Student: The target is a YCII-related domain-containing protein from Helicobacter, possibly just one domain of it: MANLFIIEVNYTASLEVIDSIVGEHRAYLAKGYEQGFLLASGPRNPKTGGIIIGRFPSLESVQEFTKNDPYNLKNAATYNIIEFSPVLHNEAINGFCGK

The starting design is a nanobody: QVQLQESGGGLEQPGGSLRLSCATSGVDISFHIMGWYRQAPGKQRELVATFNAIGITKYADFVEGRFTISRDNAKNTVYLQMNGLRPEDTAVYYCHAKEFDYSTLKDEDYWGQGTQVTVSS

A model of the two together, with the target as the first chain:
Amino acid sequence: MANLFIIEVNYTASLEVIDSIVGEHRAYLAKGYEQGFLLASGPRNPKTGGIIIGRFPSLESVQEFTKNDPYNLKNAATYNIIEFSPVLHNEAINGFCGK
Amino acid sequence: QVQLQESGGGLEQPGGSLRLSCATSGVDISFHIMGWYRQAPGKQRELVATFNAIGITKYADFVEGRFTISRDNAKNTVYLQMNGLRPEDTAVYYCHAKEFDYSTLKDEDYWGQGTQVTVSS
Repeated sequence: MANLFIIEVNYTASLEVIDSIVGEHRAYLAKGYEQGFLLASGPRNPKTGGIIIGRFPSLESVQEFTKNDPYNLKNAATYNIIEFSPVLHNEAINGFCGK
Repeated sequence: QVQLQESGGGLEQPGGSLRLSCATSGVDISFHIMGWYRQAPGKQRELVATFNAIGITKYADFVEGRFTISRDNAKNTVYLQMNGLRPEDTAVYYCHAKEFDYSTLKDEDYWGQGTQVTVSS
């Protein structure tokens, strides 16, 4: 059974600055979707940040992932990382839960 | 060190079947894009099939439903089941692993030595 990670992206810059970076941010995330690491991501409501959900080999790998996020590289966000065990999950995401 | 070792190639008649295996070490295939490529004499290496870390597959058009890529994560092994073999499938088949390294922001490609598949005409 593999653990999932929730990455809370907390904006520290104005939404105008965030909007100027979001294209690069989403291009960076596309690699994670291509590899099969990322399940879903998007802005929070209210739009004070975003959420990224994925499967990673370790906490260290999540930390490297967030370090190289364009939002982080441009000092526009901070991150909180939550790891959890998906002991119950929908079959649609079996690939993310060690199946 | 990443190592990919193919096996299961050989000589077959048209319409026959072969199952290729790729034993891997130094890599966790449940976190990589894995694939099979082939190269016939005098031709460029071409994609046959891939899957990503969660098992989403892609096939080249020429496969026409005849081949199936699969994996056994517990054995760290990738397979290519080849059915309905044709003389045109004659080639060296290579196992491939692709890793995107988030610390260097670079793709890394690893290749096996290849296994020969020959389909008589």

How does it sit?

Tutor: Every structure and outcome here is computed, and nothing has been measured. Numbering runs sequentially along each chain, rather than by an antibody scheme.

In CDR1, binder F31 lies against target F37, R55, F56 and P57. CDR2 hydrogen-bonds to the backbone of target E34 and Q35 and reaches G95 and F96. In CDR3, binder Y102 sits among target Y28, F37 and F65, while binder K98 and D107 form salt bridges with target E34 and K31, respectively. Each mutant is compared with the parent sequence, the best design so far.

Student: What does F100W do in CDR3?

Tutor: F100 rests against target K31 and Q35. The mutant is a better predicted binder and becomes the parent sequence. W100 keeps the K31 contact and adds a backbone hydrogen bond to Q35, while binder F31 gains one to Q35 and Y102 bonds to the target Y28 backbone. The larger ring may settle the loops against this helix.

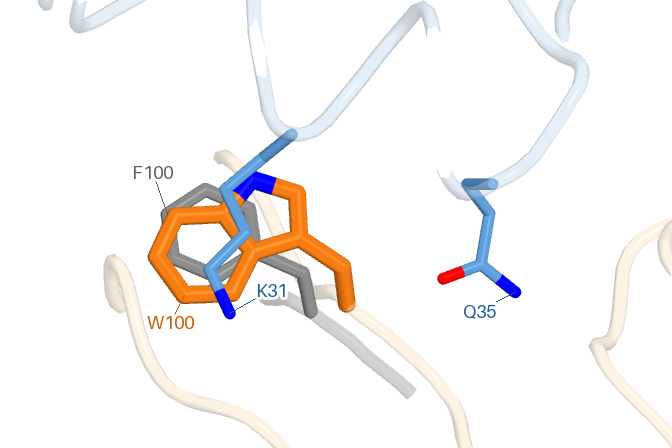
F100W beside target K31 and Q35, with the old side chain gray, the new one orange and target residues blue. The close-ups each come from a single predicted structure, whose polar contacts are dashed; the text counts only contacts that most of the models share.

Student: And the same swap in CDR1, F31W?

Tutor: F31 covers target F37, R55, F56 and P57, and its backbone bonds to Q35. Predicted binding is about the same, so F31 stays. Tryptophan makes the same contacts, suggesting that either ring covers this patch adequately.

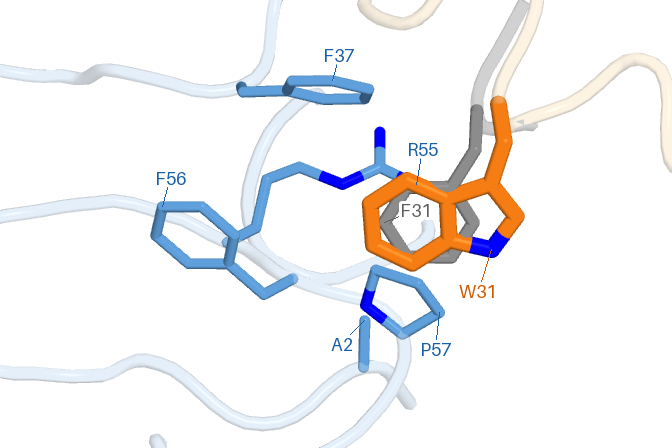
F31W with target A2, F37, R55, F56 and P57.

Student: What about I54V in CDR2?

Tutor: I54 touches target G36, G95 and F96. This is a comparable predicted binder, and the parent sequence stands. Valine reaches the same residues, so isoleucine's extra carbon seems dispensable.

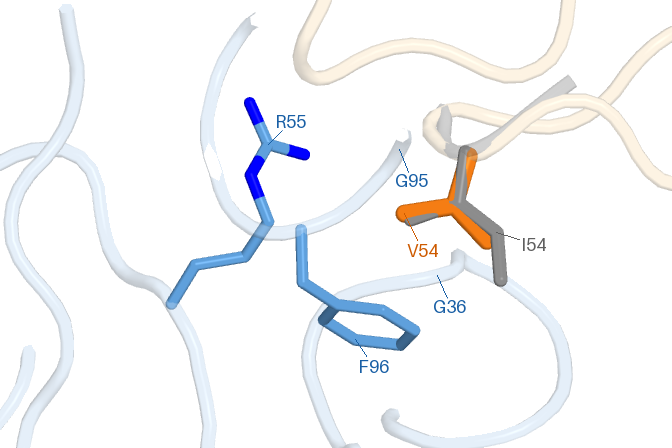
I54V with target G36, R55, G95 and F96.

Student: Suppose I54V comes together with H32F.

Tutor: I54 meets that same patch, and H32, in CDR1, only grazes target Q35. The pair gives a better predicted binder, and both edits are carried forward. Since I54V alone was neutral, H32F probably supplies the gain, at least alongside valine. The contacts are unchanged and don't explain it.

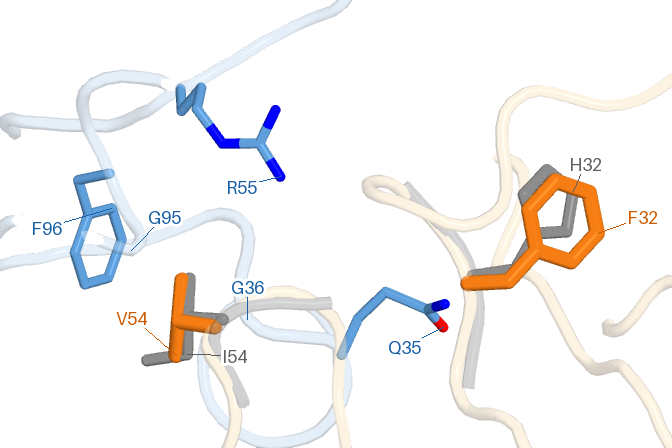
H32F and I54V with target Q35, G36, R55, G95 and F96.

Student: How about S30N with L105A?

Tutor: The S30 backbone bonds to target R55, and L105, in CDR3, brushes target Y28 and N68. This mutant is a far poorer predicted binder. N30 keeps its bond and A105 touches N68, but binder W100 loses its bond to target Q35, and Y102 loses hold of target Y28. CDR3 appears to shift, though neither edit can be blamed alone.

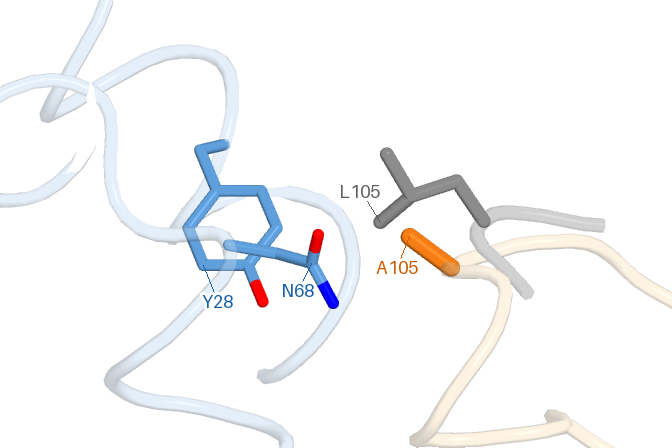
L105A with target Y28 and N68.

Student: What happens with W100D?

Tutor: W100 leans on target K31 and makes a backbone bond to Q35. With aspartate, the design is a much poorer predicted binder, and no reliable bound arrangement emerges. An acid near a lysine might look attractive, but a small charged group presumably cannot replace the broad surface that phenylalanine or tryptophan offers.

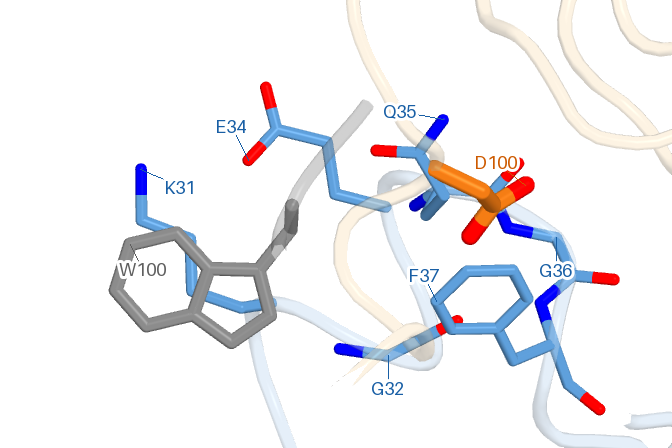
W100D laid onto the earlier design's pose, with target K31, G32, E34, Q35, G36 and F37.

Student: Does F31I change anything?

Tutor: F31 spans target F37, R55, F56 and P57. Isoleucine makes a poorer predicted binder. It keeps F37, P57 and the backbone bond to Q35, but misses R55 and F56. Hydrophobicity alone seems insufficient without the reach of a flat ring.

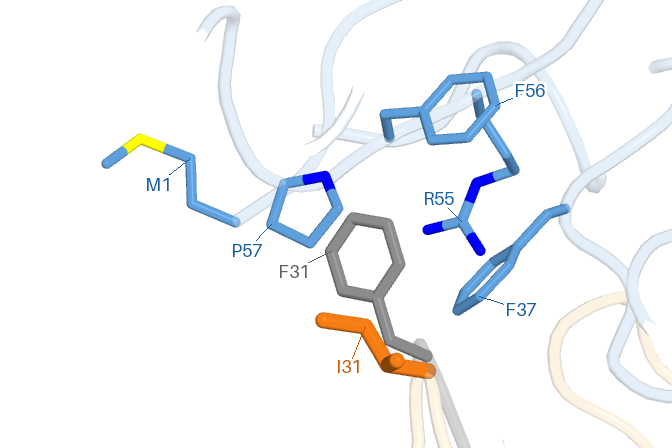
F31I with target M1, F37, R55, F56 and P57.

Student: And W100Q combined with S103Y?

Tutor: W100 contacts target K31 and Q35, while S103, further along CDR3, sits against target E64. The result is a far poorer predicted binder, with a placement too uncertain to give contacts. Losing the ring at 100 would fit the aspartate result, but bulk at 103 could also contribute.

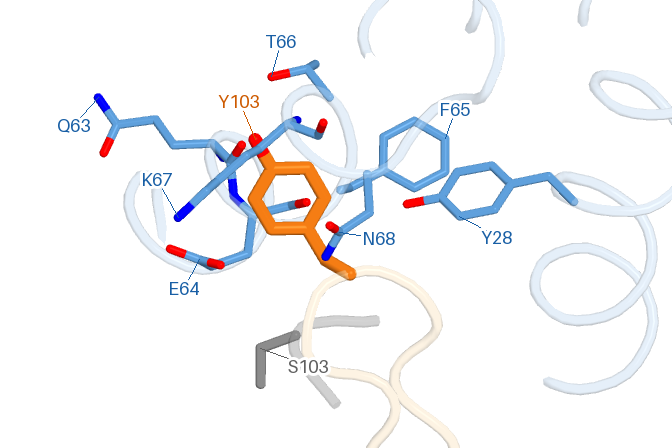
S103Y laid onto the earlier design's pose, with target Y28, Q63, E64, F65, T66, K67 and N68.

Student: What about L105V alone?

Tutor: L105 makes only glancing contact with target Y28 and N68. The mutant is a poorer predicted binder. V105 lies against N68, but binder Y102 lets go of target Y28, W100 moves onto target Y28, F37 and F65, and binder F31 loses target F37. Leucine may help position the loop despite touching so little.

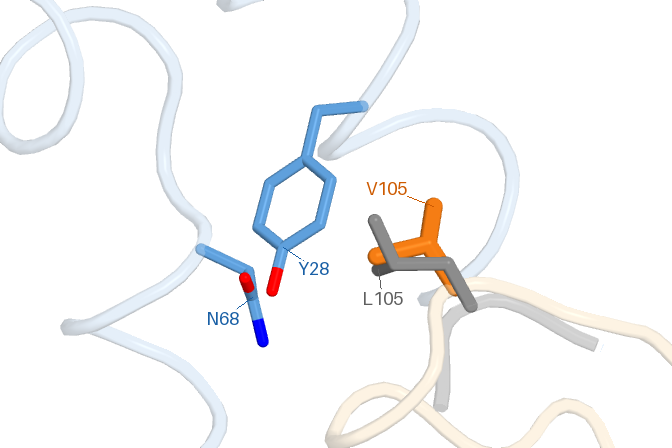
L105V with target Y28 and N68.

Student: How do F31E and Y102V fare together?

Tutor: F31 covers the patch around target F56. Y102 nestles against target Y28, G32, F37 and F65, bonds to the backbones of Y28 and G32, and bonds to N68 through its own backbone. Replacing both yields a much poorer predicted binder with no dependable pose. Removing the rings likely strips away much of the packing, but their shares cannot be separated.

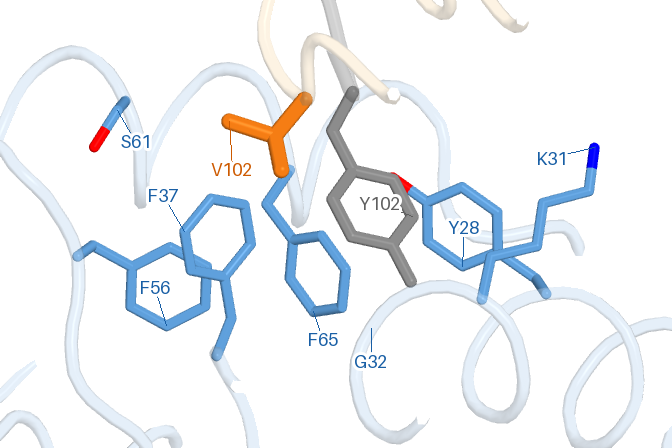
Y102V with target Y28, K31, G32, F37, F56, S61 and F65.

Student: What does S103K do?

Tutor: S103 sits against target E64. Lysine there gives a poorer predicted binder. It touches E64 without forming a salt bridge, while binder Y102 loses target Y28 and binder F31 loses target F37. The longer side chain may displace the loop.

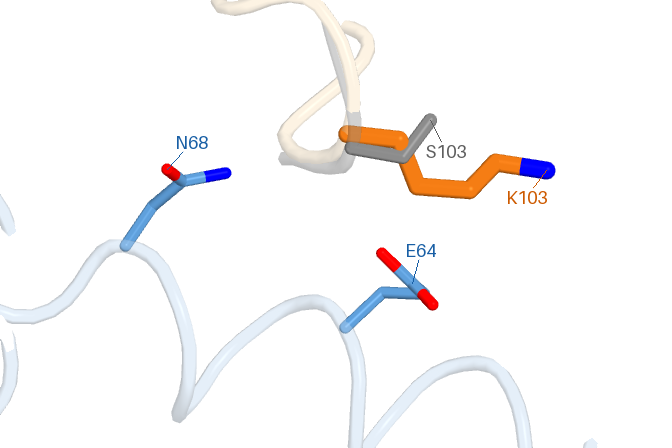
S103K with target E64 and N68.

Student: Back in CDR2, what about V54H?

Tutor: V54 touches target G36, G95 and F96. The mutant is neither a better nor a poorer predicted binder, so valine stays. Histidine meets the same residues, as isoleucine did, which suggests a site tolerant of different shapes and some polarity.

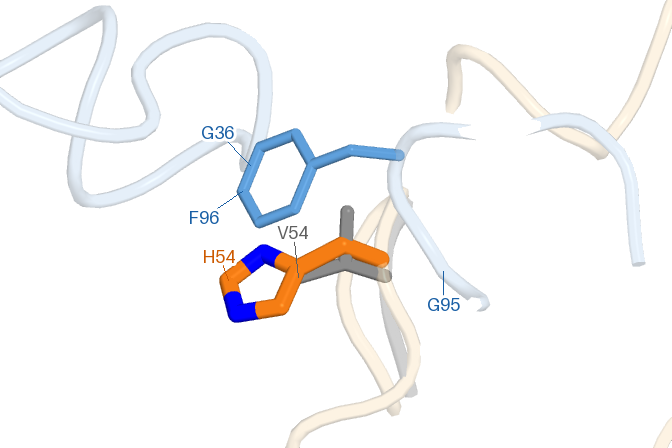
V54H with target G36, G95 and F96.

Student: And F31S?

Tutor: F31 has its ring on target F37, R55, F56 and P57 and its backbone bonded to Q35. Serine leaves a poorer predicted binder. Only the backbone bond survives, and binder Y102 loses its bonds to target Y28 and G32. As with isoleucine, incomplete coverage of the patch is the likely cost.

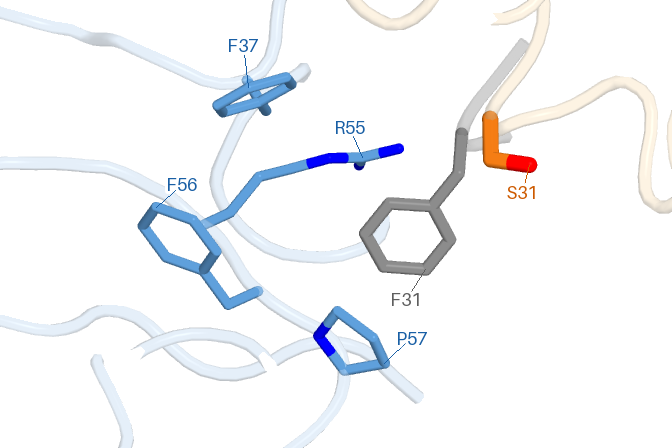
F31S with target F37, R55, F56 and P57.

Student: What if S30D is paired with S103R?

Tutor: S30 makes a backbone bond to target R55, and S103 touches target E64. This is a far poorer predicted binder. Each new charge sits by an opposite one, yet neither forms a salt bridge. D30 keeps the backbone bond, and R103 touches E64 and adds a backbone bond to target N68. Binder Y102 again loses target Y28, echoing S103K, although D30 may share responsibility.

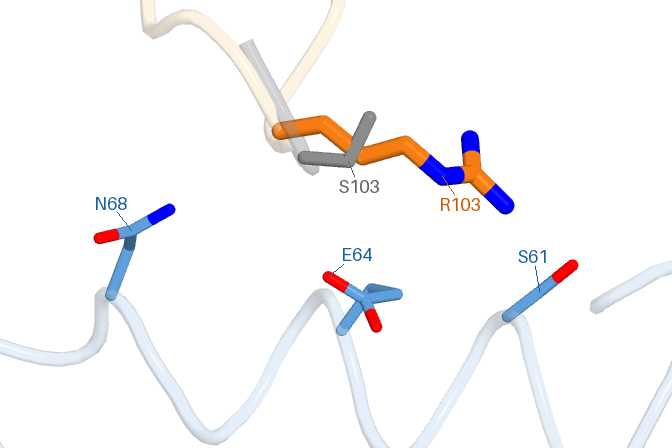
S103R with target S61, E64 and N68.

Student: How does N52D turn out?

Tutor: N52, in CDR2, bonds to the target E34 backbone and rests against Q35. Though similar in shape, the mutant is a much poorer predicted binder. D52 holds no stable contact, binder A53 loses its backbone pairing with target Q35, and binder I33 loses target E34. Aspartate lacks asparagine's side-chain hydrogen-bond donor and brings negative charge near E34, which probably loosens CDR2.

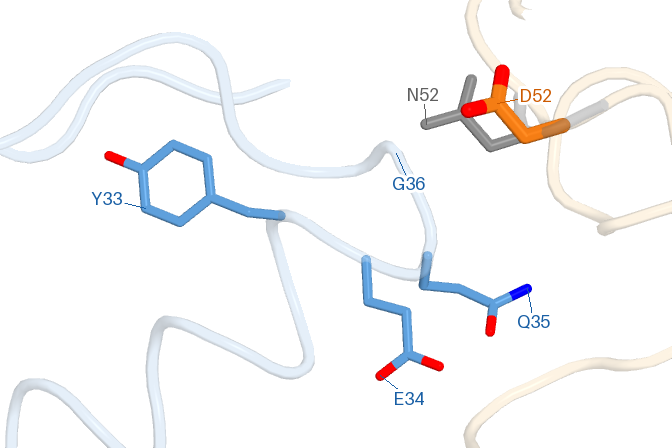
N52D with target Y33, E34, Q35 and G36.

Student: What about K98L in CDR3?

Tutor: K98 formed a salt bridge with target E34 in the starting design, but in the parent sequence it shows just a backbone bond to target Q35. Leucine makes a far poorer predicted binder. That bond persists, while binder Y102 loses its bond to target Y28 and its packing against G32. Positive charge near E34 may still matter, or lysine may support the loop; the contacts don't settle it.

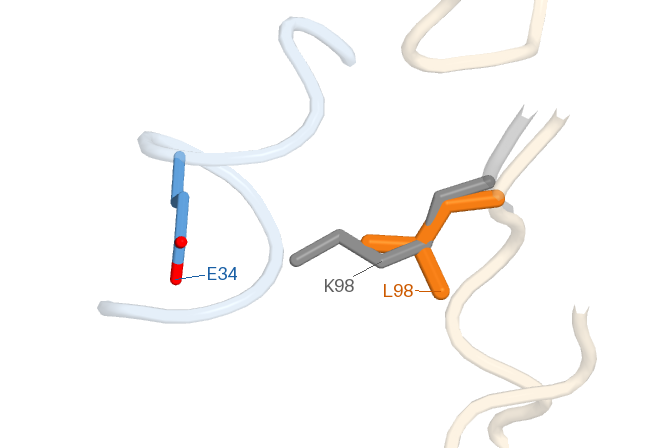
K98L with target E34.

Student: And S103L?

Tutor: S103 lies against target E64. The leucine mutant is a poorer predicted binder. L103 merely skims E64 and N68, and binder Y102 loses its bonds to target Y28 and G32. Since charged lysine and nonpolar leucine both fall short, size, or the loss of serine's hydroxyl, seems a likelier cause than charge.

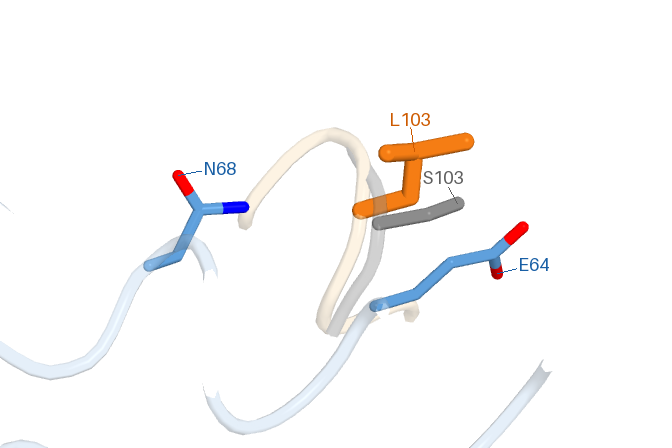
S103L with target E64 and N68.

Student: What does E99L do?

Tutor: E99, in CDR3, is only just in contact with target Q35 and F37. This mutant is a better predicted binder and becomes the parent sequence. L99 settles against both residues. A nonpolar side chain plausibly suits the F37 ring better than a carboxylate, which is costly to shield from water.

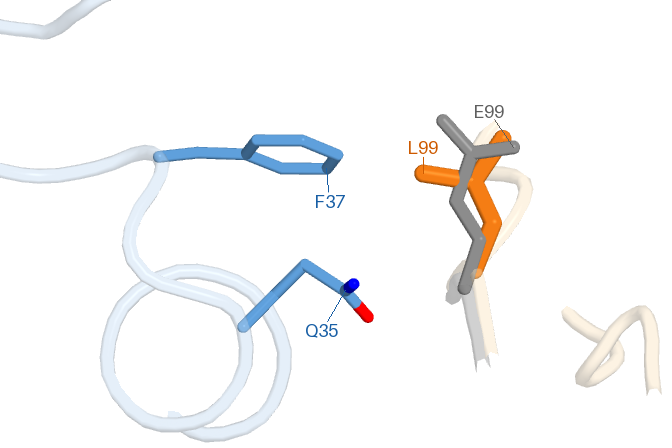
E99L with target Q35 and F37.

Student: With L99 in place, what about F31W?

Tutor: F31 still contacts target F37, R55, F56 and P57 and bonds to Q35. The two designs are similar predicted binders, so F31 is kept. Tryptophan reproduces those contacts, and its extra size again seems to add nothing.

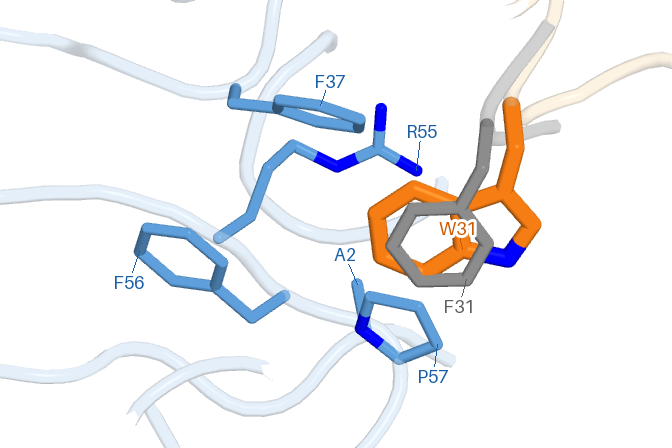
F31W with target A2, F37, R55, F56 and P57.

Student: Which design comes out best overall?

Tutor: The one carrying H32F, I54V, E99L and F100W, which is a far better predicted binder than the start and has a confidently modelled interface: QVQLQESGGGLEQPGGSLRLSCATSGVDISFFIMGWYRQAPGKQRELVATFNAVGITKYADFVEGRFTISRDNAKNTVYLQMNGLRPEDTAVYYCHAKLWDYSTLKDEDYWGQGTQVTVSS

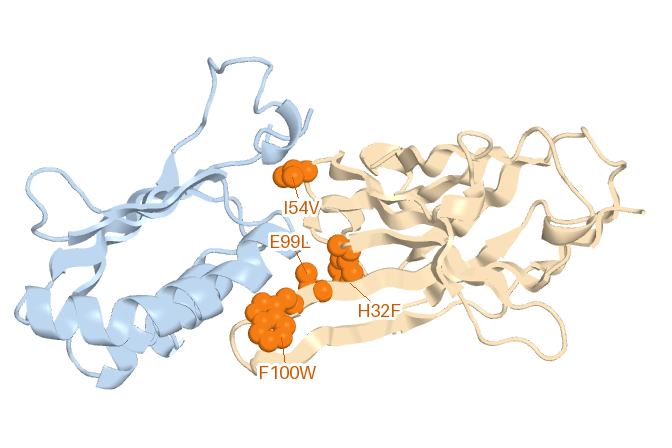
The whole final complex, with the target pale blue, the binder pale orange and side chains that differ from the start as orange spheres.

Student: So what does this target want from a binder?

Tutor: The predictions favor aromatic and nonpolar cover around target F37, with hydrogen bonds along the neighboring helix, especially at Q35. Binder position 31 needs a ring, phenylalanine or tryptophan, to span target F37, R55, F56 and P57. Tryptophan is preferred at binder 100, against target K31, and leucine at 99, against target Q35 and F37. Phenylalanine looks useful at binder 32, for unclear reasons. Binder Y102 is never changed alone, but its hold on target Y28 slips in many poorer predicted binders, so it appears worth protecting.

They also favor keeping binder N52 as a donor to the target E34 backbone, along with K98, a small serine at 103 and leucine at 105. Binder position 54 is more forgiving, accepting isoleucine, valine or histidine. The things to avoid are an acid at 52 or 100, a nonaromatic residue at 31, bulk at 103, and charges added simply because an opposite charge lies nearby on the target.